Mutating a minibinder against a symmetrical bis(5'-nucleosyl)-tetraphosphatase

The target is bis(5'-nucleosyl)-tetraphosphatase (symmetrical) from Bacillales.

Target sequence: MDLVRLKTELSKRLSTGRYNHVLRVTRAAKRLATLHDVSEDKAELAALFHDIAKCLDPTSLRSLMVENKVDERLFLFHHELWHASVGAIIAENEFNVKDKEVLNAVKYHTTGRAGMSKLEKVIYVADMIEPGRNFPGVPQLRELATDNIEEAMGACIQQSVQFLVTKGVPVFPDSIDCYNEHVMKRGIVNK

Starting minibinder: MTMTDEEALALAKRLLREEGYSEDDPFFGDYADDTADLISDFVERLGRPPTEEEARRIVADYLR

Folding the sequences together gives this model.
């Protein structure tokens, strides 16, 4: 994959702010990959692709989702969840990305899921903690991400689910499965 | 002169706060960038800033 050409294409598809976010996520993902023995090249590729569909309008997103037979449950949820699946479709069909691990890290970067690979966790966490984030809990998440990617993933999905529940918006089932898996692993079921 | 990207972002953040969101929220930055982009698209398309009511609709539709 020619990354210079990919970055040029991303700068054409994304607003300046979104493109700069993608570059920050890419740097964070590569650092986390190195720290946690995940392929830096796969992390770079997945991070570069994760928001490629972000600036598409909902009508275009829906059309690509229907044509490619994505999880139909997504149509019942806010269109902000759609770009991840469409981004994976674009990476595969337009850019000939064949690595399923990379494609899944793009596809599940907004919702998470049960059974995430370590690469998927690296991308999810990098998106939440990249240097442009400034919410009050982010310094602690960054420290945790350096020390233990599994614990960082659990903290990130808990924060995501908590925010959505607090706002009274629907939570996609994969996010709940992801959250439950992490909590059950820690043995916090009966506290 | 219409509206700069910086002004669109400031407007987006203010309107998000009116909808009950806070810069303390983990996704506030994403929502602000997304809605600012929609406001800038409006300015490009129509050649003028949105009115307050138009901008509120943009943000409300985004959040729905």
């Amino acid at each position: 994959m020619d990354l210079v050409r990919l970055k040029t294409e991303l700068s054409k598809r994304l607003s300046t702010g979104r493109y700069n976010h993608v570059l920050r996520v890419t740097r964070a993902a590569k650092r986390l990959a190195t720290l946690h023995d995940v392929s830096e090249d796969k992390a770079e590729l997945a991070a570069l692709f994760h928001d490629i569909a972000k600036c598409l309008d909902p009508t275009s997103l829906r059309s690509l989702m229907v044509e490619n037979k994505v999880d139909e449950r997504l149509f019942l949820f806010h269109h902000e969840l759609w770009h991840a699946s469409v981004g994976a479709i674009i990476a595969e069909n337009e850019f000939n990305v064949k690595d399923k691990e990379v494609l899944n890290a793009v596809k599940y970067h907004t919702t998470g899921r049960a059974g995430m690979s370590k690469l998927e966790k690296v991308i999810y966490v990098a998106d939440m903690i990249e240097p442009g984030r400034n919410f009050p809990g982010v310094p602690q998440l960054r420290e945790l991400a350096t020390d233990n990617i599994e614990e960082a993933m659990g903290a990130c999905i808990q924060q995501s689910v908590q925010f959505l529940v607090t706002k009274g918006v629907p939570v996609f089932p994969d996010s709940i499965d992801c959250y439950n898996e992490h909590v059950m692993k820690r043995g916090i079921v009966n506290k | 002169m219409t509206m700069t990207d910086e002004e669109a972002l400031a407007l987006a953040k203010r309107l998000l706060r009116e909808e009950g969101y806070s810069e303390d929220d983990p996704f506030f930055g994403d929502y602000a960038d997304d809605t600012a982009d929609l406001i800038s698209d409006f300015v490009e398309r129509l050649g003028r800033p949105p009115t307050e009511e138009e901008a509120r609709r943009i943000v409300a539709d985004y959040l729905r």

All structures here are computer models, and every effect on binding is predicted from them rather than measured.

1. Given P26Y + D34A, the mutant is expected to bind less well than the template, the best design so far and at this point the starting sequence. Binder loop residue P26 rests against target F135, Q159 and F163. Tyrosine reaches target M128 and S160 but leaves F163, and binder F27 loses contact with M128. In helix 2, alanine gives up the salt bridges from D34 to target R18 and K54, although binder D33 now pairs with R18. Either mutation could be responsible.

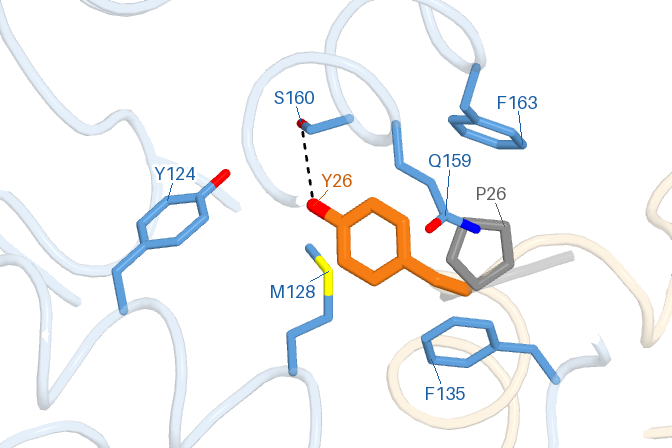
P26Y, with the old side chain in gray, the new one in orange and target residues, including M128, F135 and F163, in blue. Only one of the repeated predictions is pictured each time, with dashes for its possible hydrogen bonds; a bond that most other predictions lack is treated as absent in the text.

2. The binder is altered by D37H, and its predicted grip on the target loosens sharply. D37, in helix 2, accepts a hydrogen bond from target S15. The mutant cannot be placed on the target with confidence, so its contacts are unknown. A bulkier, mostly neutral ring may be a poor substitute for the carboxylate.

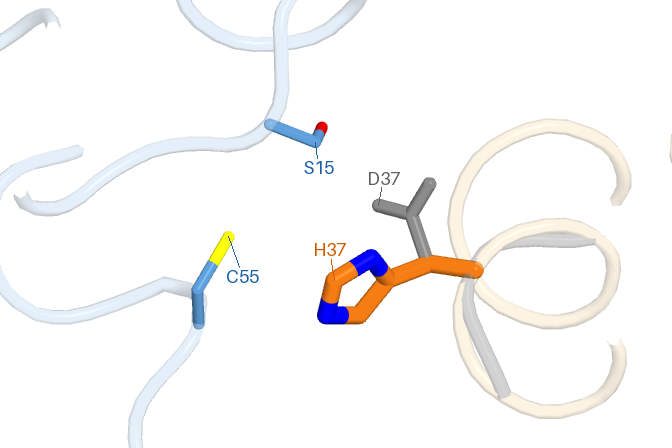
D37H overlaid on the template's pose, beside target S15 and C55.

3. With P26Q + L63F, predicted affinity goes down. Glutamine keeps the neighbors of proline and adds a hydrogen bond to target Q159, while position 63 in helix 3 only grazes target H78 with either side chain. Elsewhere, binder G20 loses its backbone hydrogen bond to target K167, Y21 leaves target F163, and F27 leaves target M128. The new bond seems not to repay this disturbance of the loop, though the mutations are not tested separately.

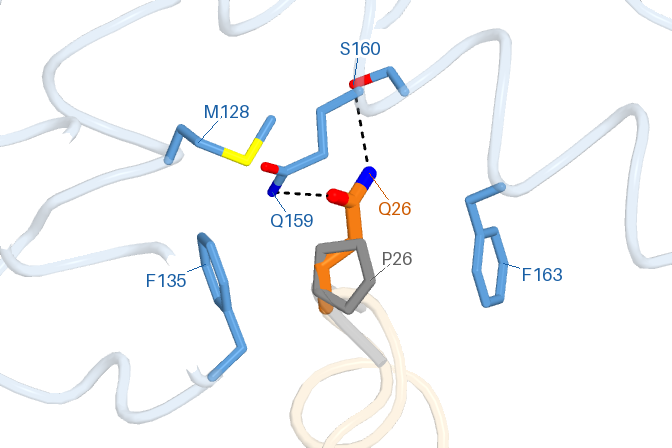
P26Q among target M128, F135, Q159, S160 and F163.

4. Given D37S, the mutant is expected to fall far short of the template in binding. Again the model finds no reliable pose. Serine is small and can form hydrogen bonds, so excess bulk cannot explain both failures at position 37. The bond to target S15 may depend on the reach or charge of aspartate.

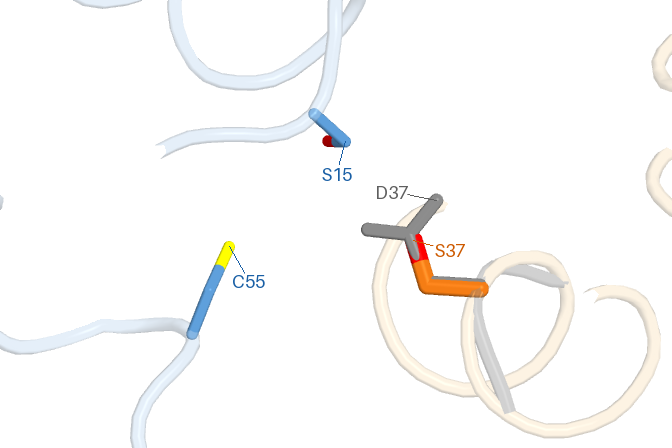
D37S overlaid on the template's pose, beside target S15 and C55.

5. The mutation E23V greatly weakens the binder's predicted hold. Loop residue E23 only brushes target N134 and F135, yet the mutant's placement becomes uncertain. The contacts do not explain this. Possibly the branched valine distorts a loop whose other residues meet the target.

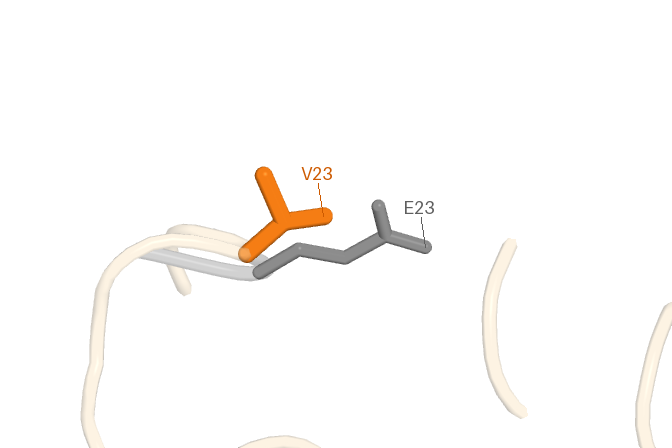
E23V overlaid on the template's pose, with no target residue near enough to draw.

6. With P26V alone, predicted affinity goes up, and this mutant becomes the template. Valine retains the packing on target F135 and F163 and now reaches M128, while the contact with Q159 slips in this model. A compact nonpolar side chain plausibly suits this hydrophobic patch better than the large tyrosine or polar glutamine, although both of those came with a second mutation.

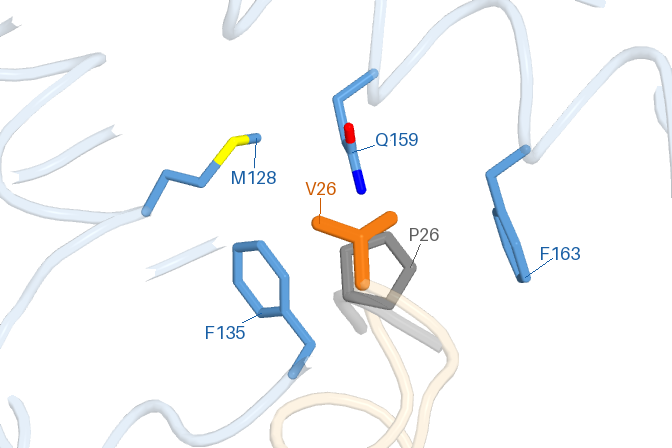
P26V among target M128, F135, Q159 and F163.

7. Given D30E + Y62W, the mutant is expected to surpass the template in binding, and both mutations are carried forward with V26. In helix 2, the longer glutamate keeps the salt bridges to target R18 and R133 and adds K54, but approaches the like charge of target D51. In helix 3, tryptophan preserves the backbone hydrogen bond to target H78. It trades tyrosine's hydrogen bond to target E80 for packing of its broad ring against H78 and H79. This comparison alone cannot divide the credit.

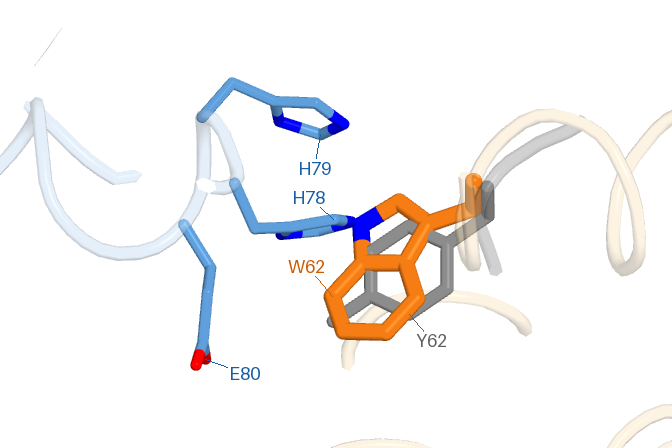
Y62W beside target H78, H79 and E80.

8. The binder is altered by F27V + Y31K, and its modelled grip becomes much looser. Loop residue F27 lies against target M128, S160 and F163, but the smaller valine reaches only F163. In helix 2, Y31 packs against target E80 and F163, whereas lysine only forms a salt bridge with E80. Binder D25 also loses its salt bridge to target K167. The loss of aromatic packing probably outweighs the new ion pair, though each mutation's share is unknown.

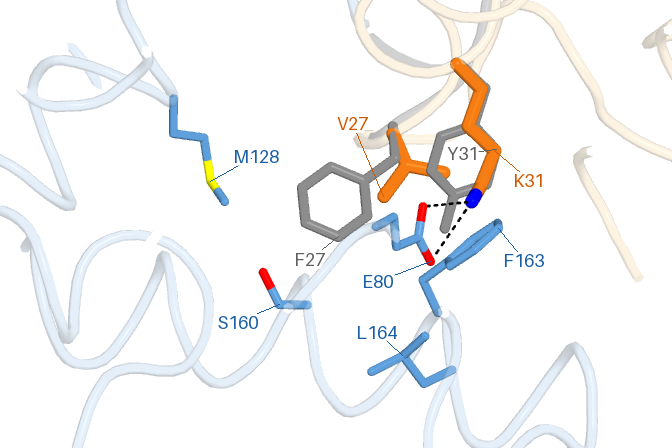
F27V + Y31K with target E80, M128, S160, F163 and L164.

9. With the reversion E30D, predicted affinity stays about level, and the template keeps E30. Aspartate still pairs with target R18 and R133, giving up both the attraction to K54 and the close approach to D51, effects that may cancel. Since either acid serves here, the gain in mutant 7 most likely comes from Y62W.

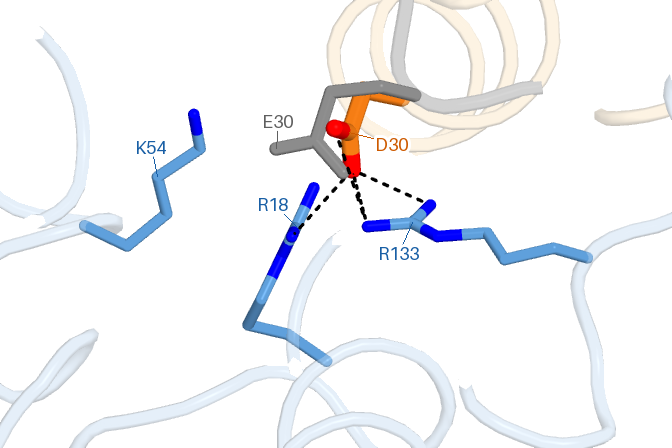
E30D with target R18, K54 and R133.

10. Given D33E + D37N, the mutant is expected to bind far less well than the template. Position 33, in helix 2, stays at the edge of the interface, lightly touching target R18 and now G17. Asparagine at 37 keeps the hydrogen bond to target S15, and binder E30 comes near the like-charged target E80. Because asparagine has the shape of aspartate without its charge, the charge at 37 may matter, perhaps through attraction to nearby target R18. An effect of D33E cannot be excluded.

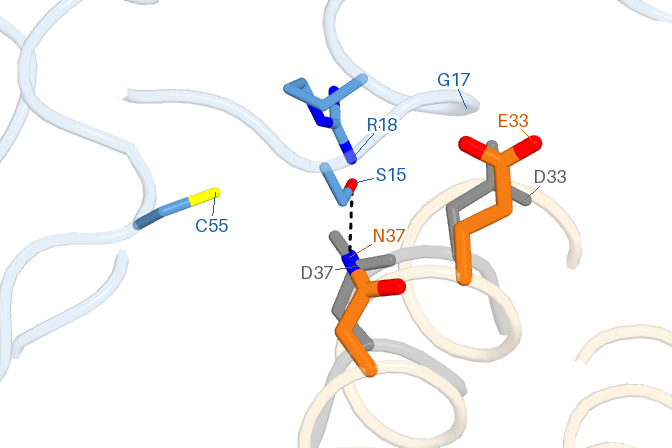
D33E + D37N with target S15, G17, R18 and C55.

11. The mutation R57E leaves the binder's predicted hold essentially as it was, and it is not adopted. Neither side chain at this helix 3 position makes a lasting contact with the target, which probably explains why even a charge reversal is tolerated.

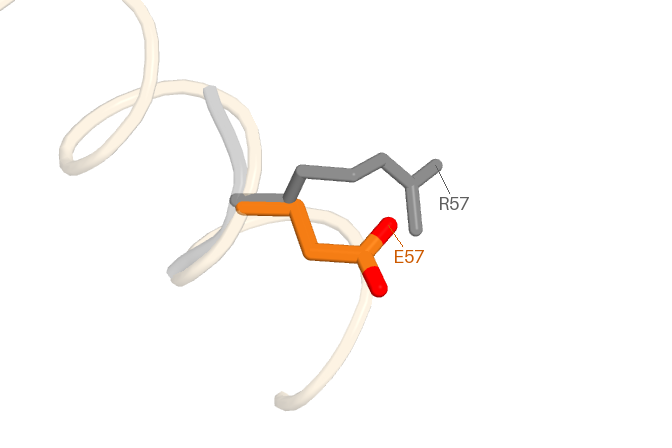
R57E, with no target residue near enough to draw.

12. With D37H, now made in the current template, predicted affinity drops steeply. This time the contacts can be read: histidine lies against target S15 and C55 without the hydrogen bond to S15. Binder E30 also loses its salt bridge to target R18 and nears target E80. Every replacement of D37 removes a negative charge and fares badly, which suggests that the carboxylate helps to seat helix 2.

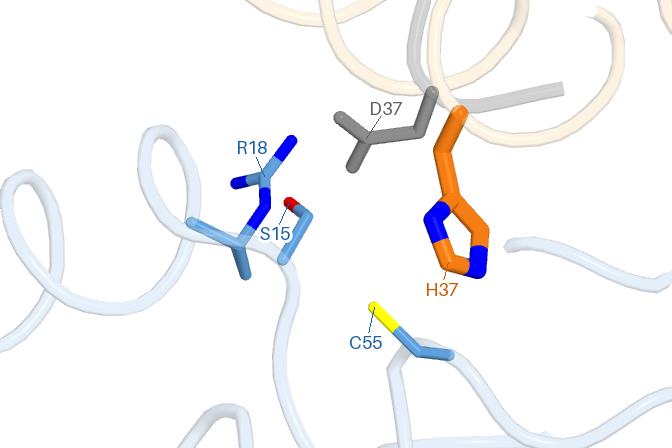
D37H with target S15, R18 and C55.

13. Given Y21Q + Y31F, the mutant is expected to fall well below the template in binding. Loop residue Y21 packs against target F163 and K167, whereas glutamine only skims K167. Phenylalanine at 31 keeps target F163 but loses E80. Binder D33 gains a salt bridge to target R133, and binder E30 approaches the negative target E80. Removing the ring at 21 is the larger chemical change and the likelier cause, but it is not isolated.

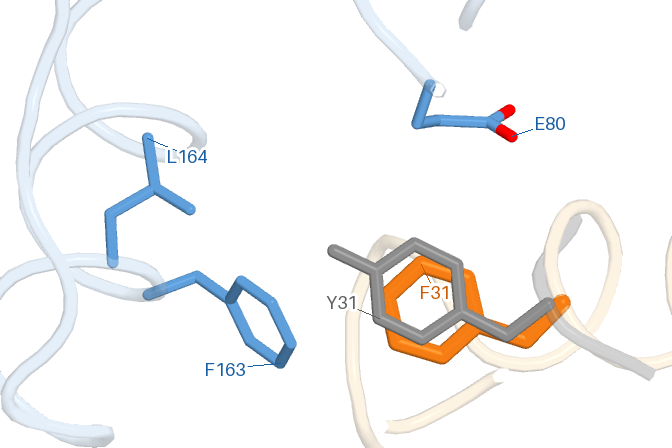
Y31F with target E80, F163 and L164.

14. The binder is altered by Y21T + D25P, which greatly loosens its predicted grip and leaves no dependable pose. In the template, both loop residues pack against target F163, while Y21 also rests on target K167 and D25 forms a salt bridge with it. The mutations remove a ring and a charge, and proline restricts the backbone. Any of these could unseat the loop.

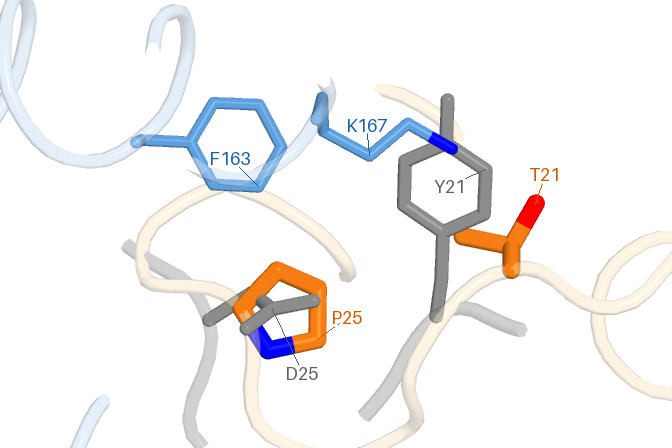
Y21T + D25P near target F163 and K167.

15. With Y31S, predicted affinity is sharply down. Serine makes no stable contact with the target, so the packing on target E80 and F163 disappears. This single mutation shows that position 31 matters in the model, and suggests that a hydroxyl group without the bulk behind it is insufficient.

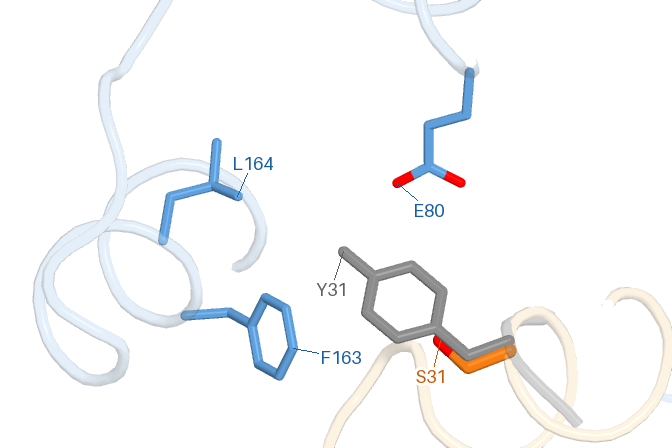
Y31S with target E80, F163 and L164.

16. Given Y31I, the mutant is expected to roughly equal the template in binding, and Y31 is retained. Isoleucine makes only glancing contact with target F163, and binder E30 moves near target E80, so the contacts do not account for the tolerance. Nonpolar bulk, which serine lacks, may be enough at this position. If so, the loss in mutant 13 points more toward Y21Q than Y31F.

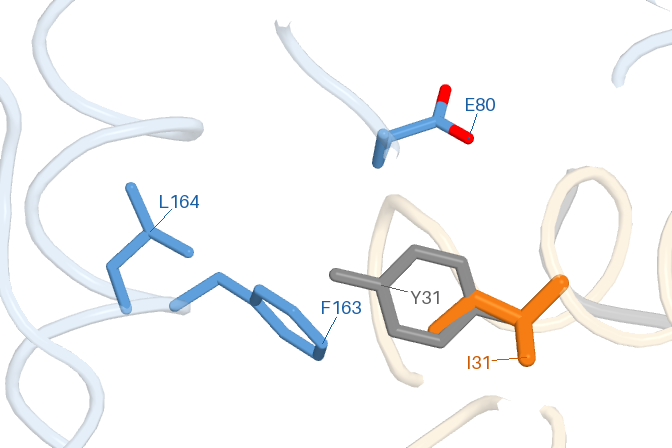
Y31I with target E80, F163 and L164.

17. The pair G29A + E30Y, both in helix 2, makes the binder's predicted hold much weaker. Alanine adds only a light touch on target R133. Tyrosine packs against target D127 and R133 and hydrogen bonds to the D127 backbone, but forfeits the salt bridges to target R18, K54 and R133. Binder D37 picks up a salt bridge to R18. Losing the acid from this basic cluster is the probable cause, although alanine may contribute.

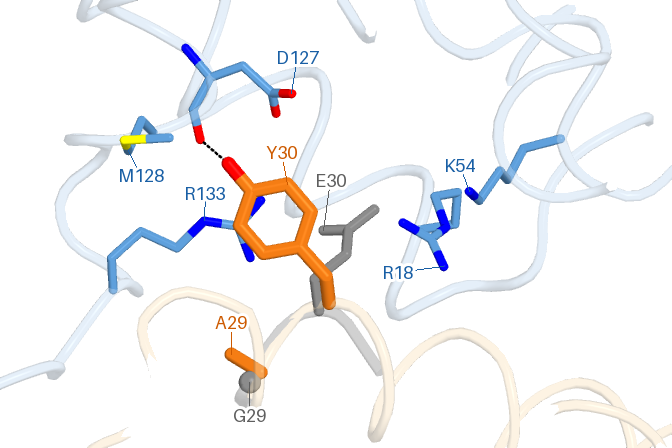
G29A + E30Y with target R18, K54, D127, M128 and R133.

18. With D34Y, predicted affinity goes down. Tyrosine removes a like-charge contact with target E80, but also the salt bridges to target R18 and K54, and it makes only faint contact with K54, H79 and E80. Binder W62 stops packing against target H79 as well. Together with mutant 1, this suggests that the acid at 34 gains more from its basic partners than it loses to E80.

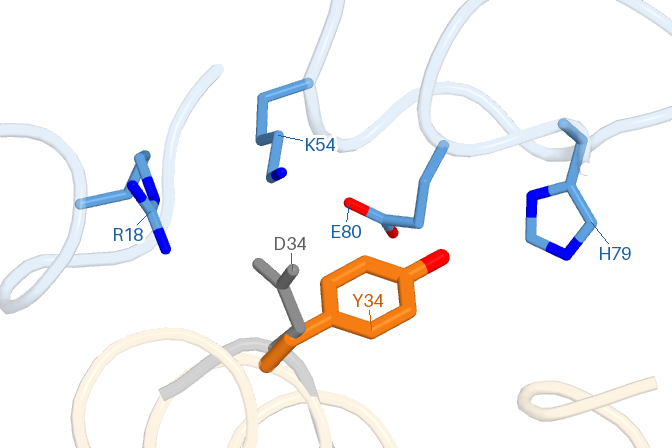
D34Y with target R18, K54, H79 and E80.

The best design overall is mutant 7, which carries P26V + D30E + Y62W. It has a confidently modelled interface and is predicted to bind far better than the starting minibinder.

Final sequence: MTMTDEEALALAKRLLREEGYSEDDVFFGEYADDTADLISDFVERLGRPPTEEEARRIVADWLR

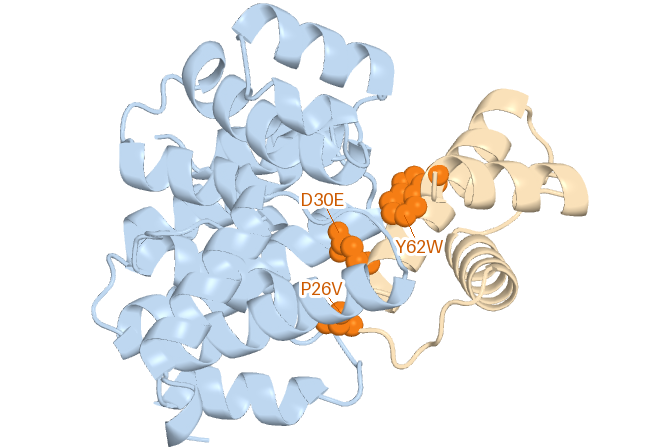
The final complex, with the target in pale blue, the binder in pale orange and the side chains that differ from the start as orange spheres.

Against the target's hydrophobic patch of M128, F135 and F163, the predictions favor a compact valine at binder position 26, flanked by the rings of Y21 and F27, though the evidence for those rings comes from double mutants. Position 31 appears to need nonpolar bulk, with tyrosine or isoleucine serving. The same loop holds target K167 through the G20 backbone and the D25 carboxylate, and E23 is best kept despite its slight contact.

Against target R18, K54 and R133, the predictions favor acids along helix 2: glutamate or aspartate at 30 and aspartate at 34. Aspartate at 37, facing target S15, tolerates none of the replacements tried. In helix 3, tryptophan at 62 is favored for covering target H78 and H79, while position 57 accepts either charge. The changes to avoid are neutralizing these acids, stripping nonpolar bulk from around target F163, and gaining an isolated polar contact at the expense of established packing.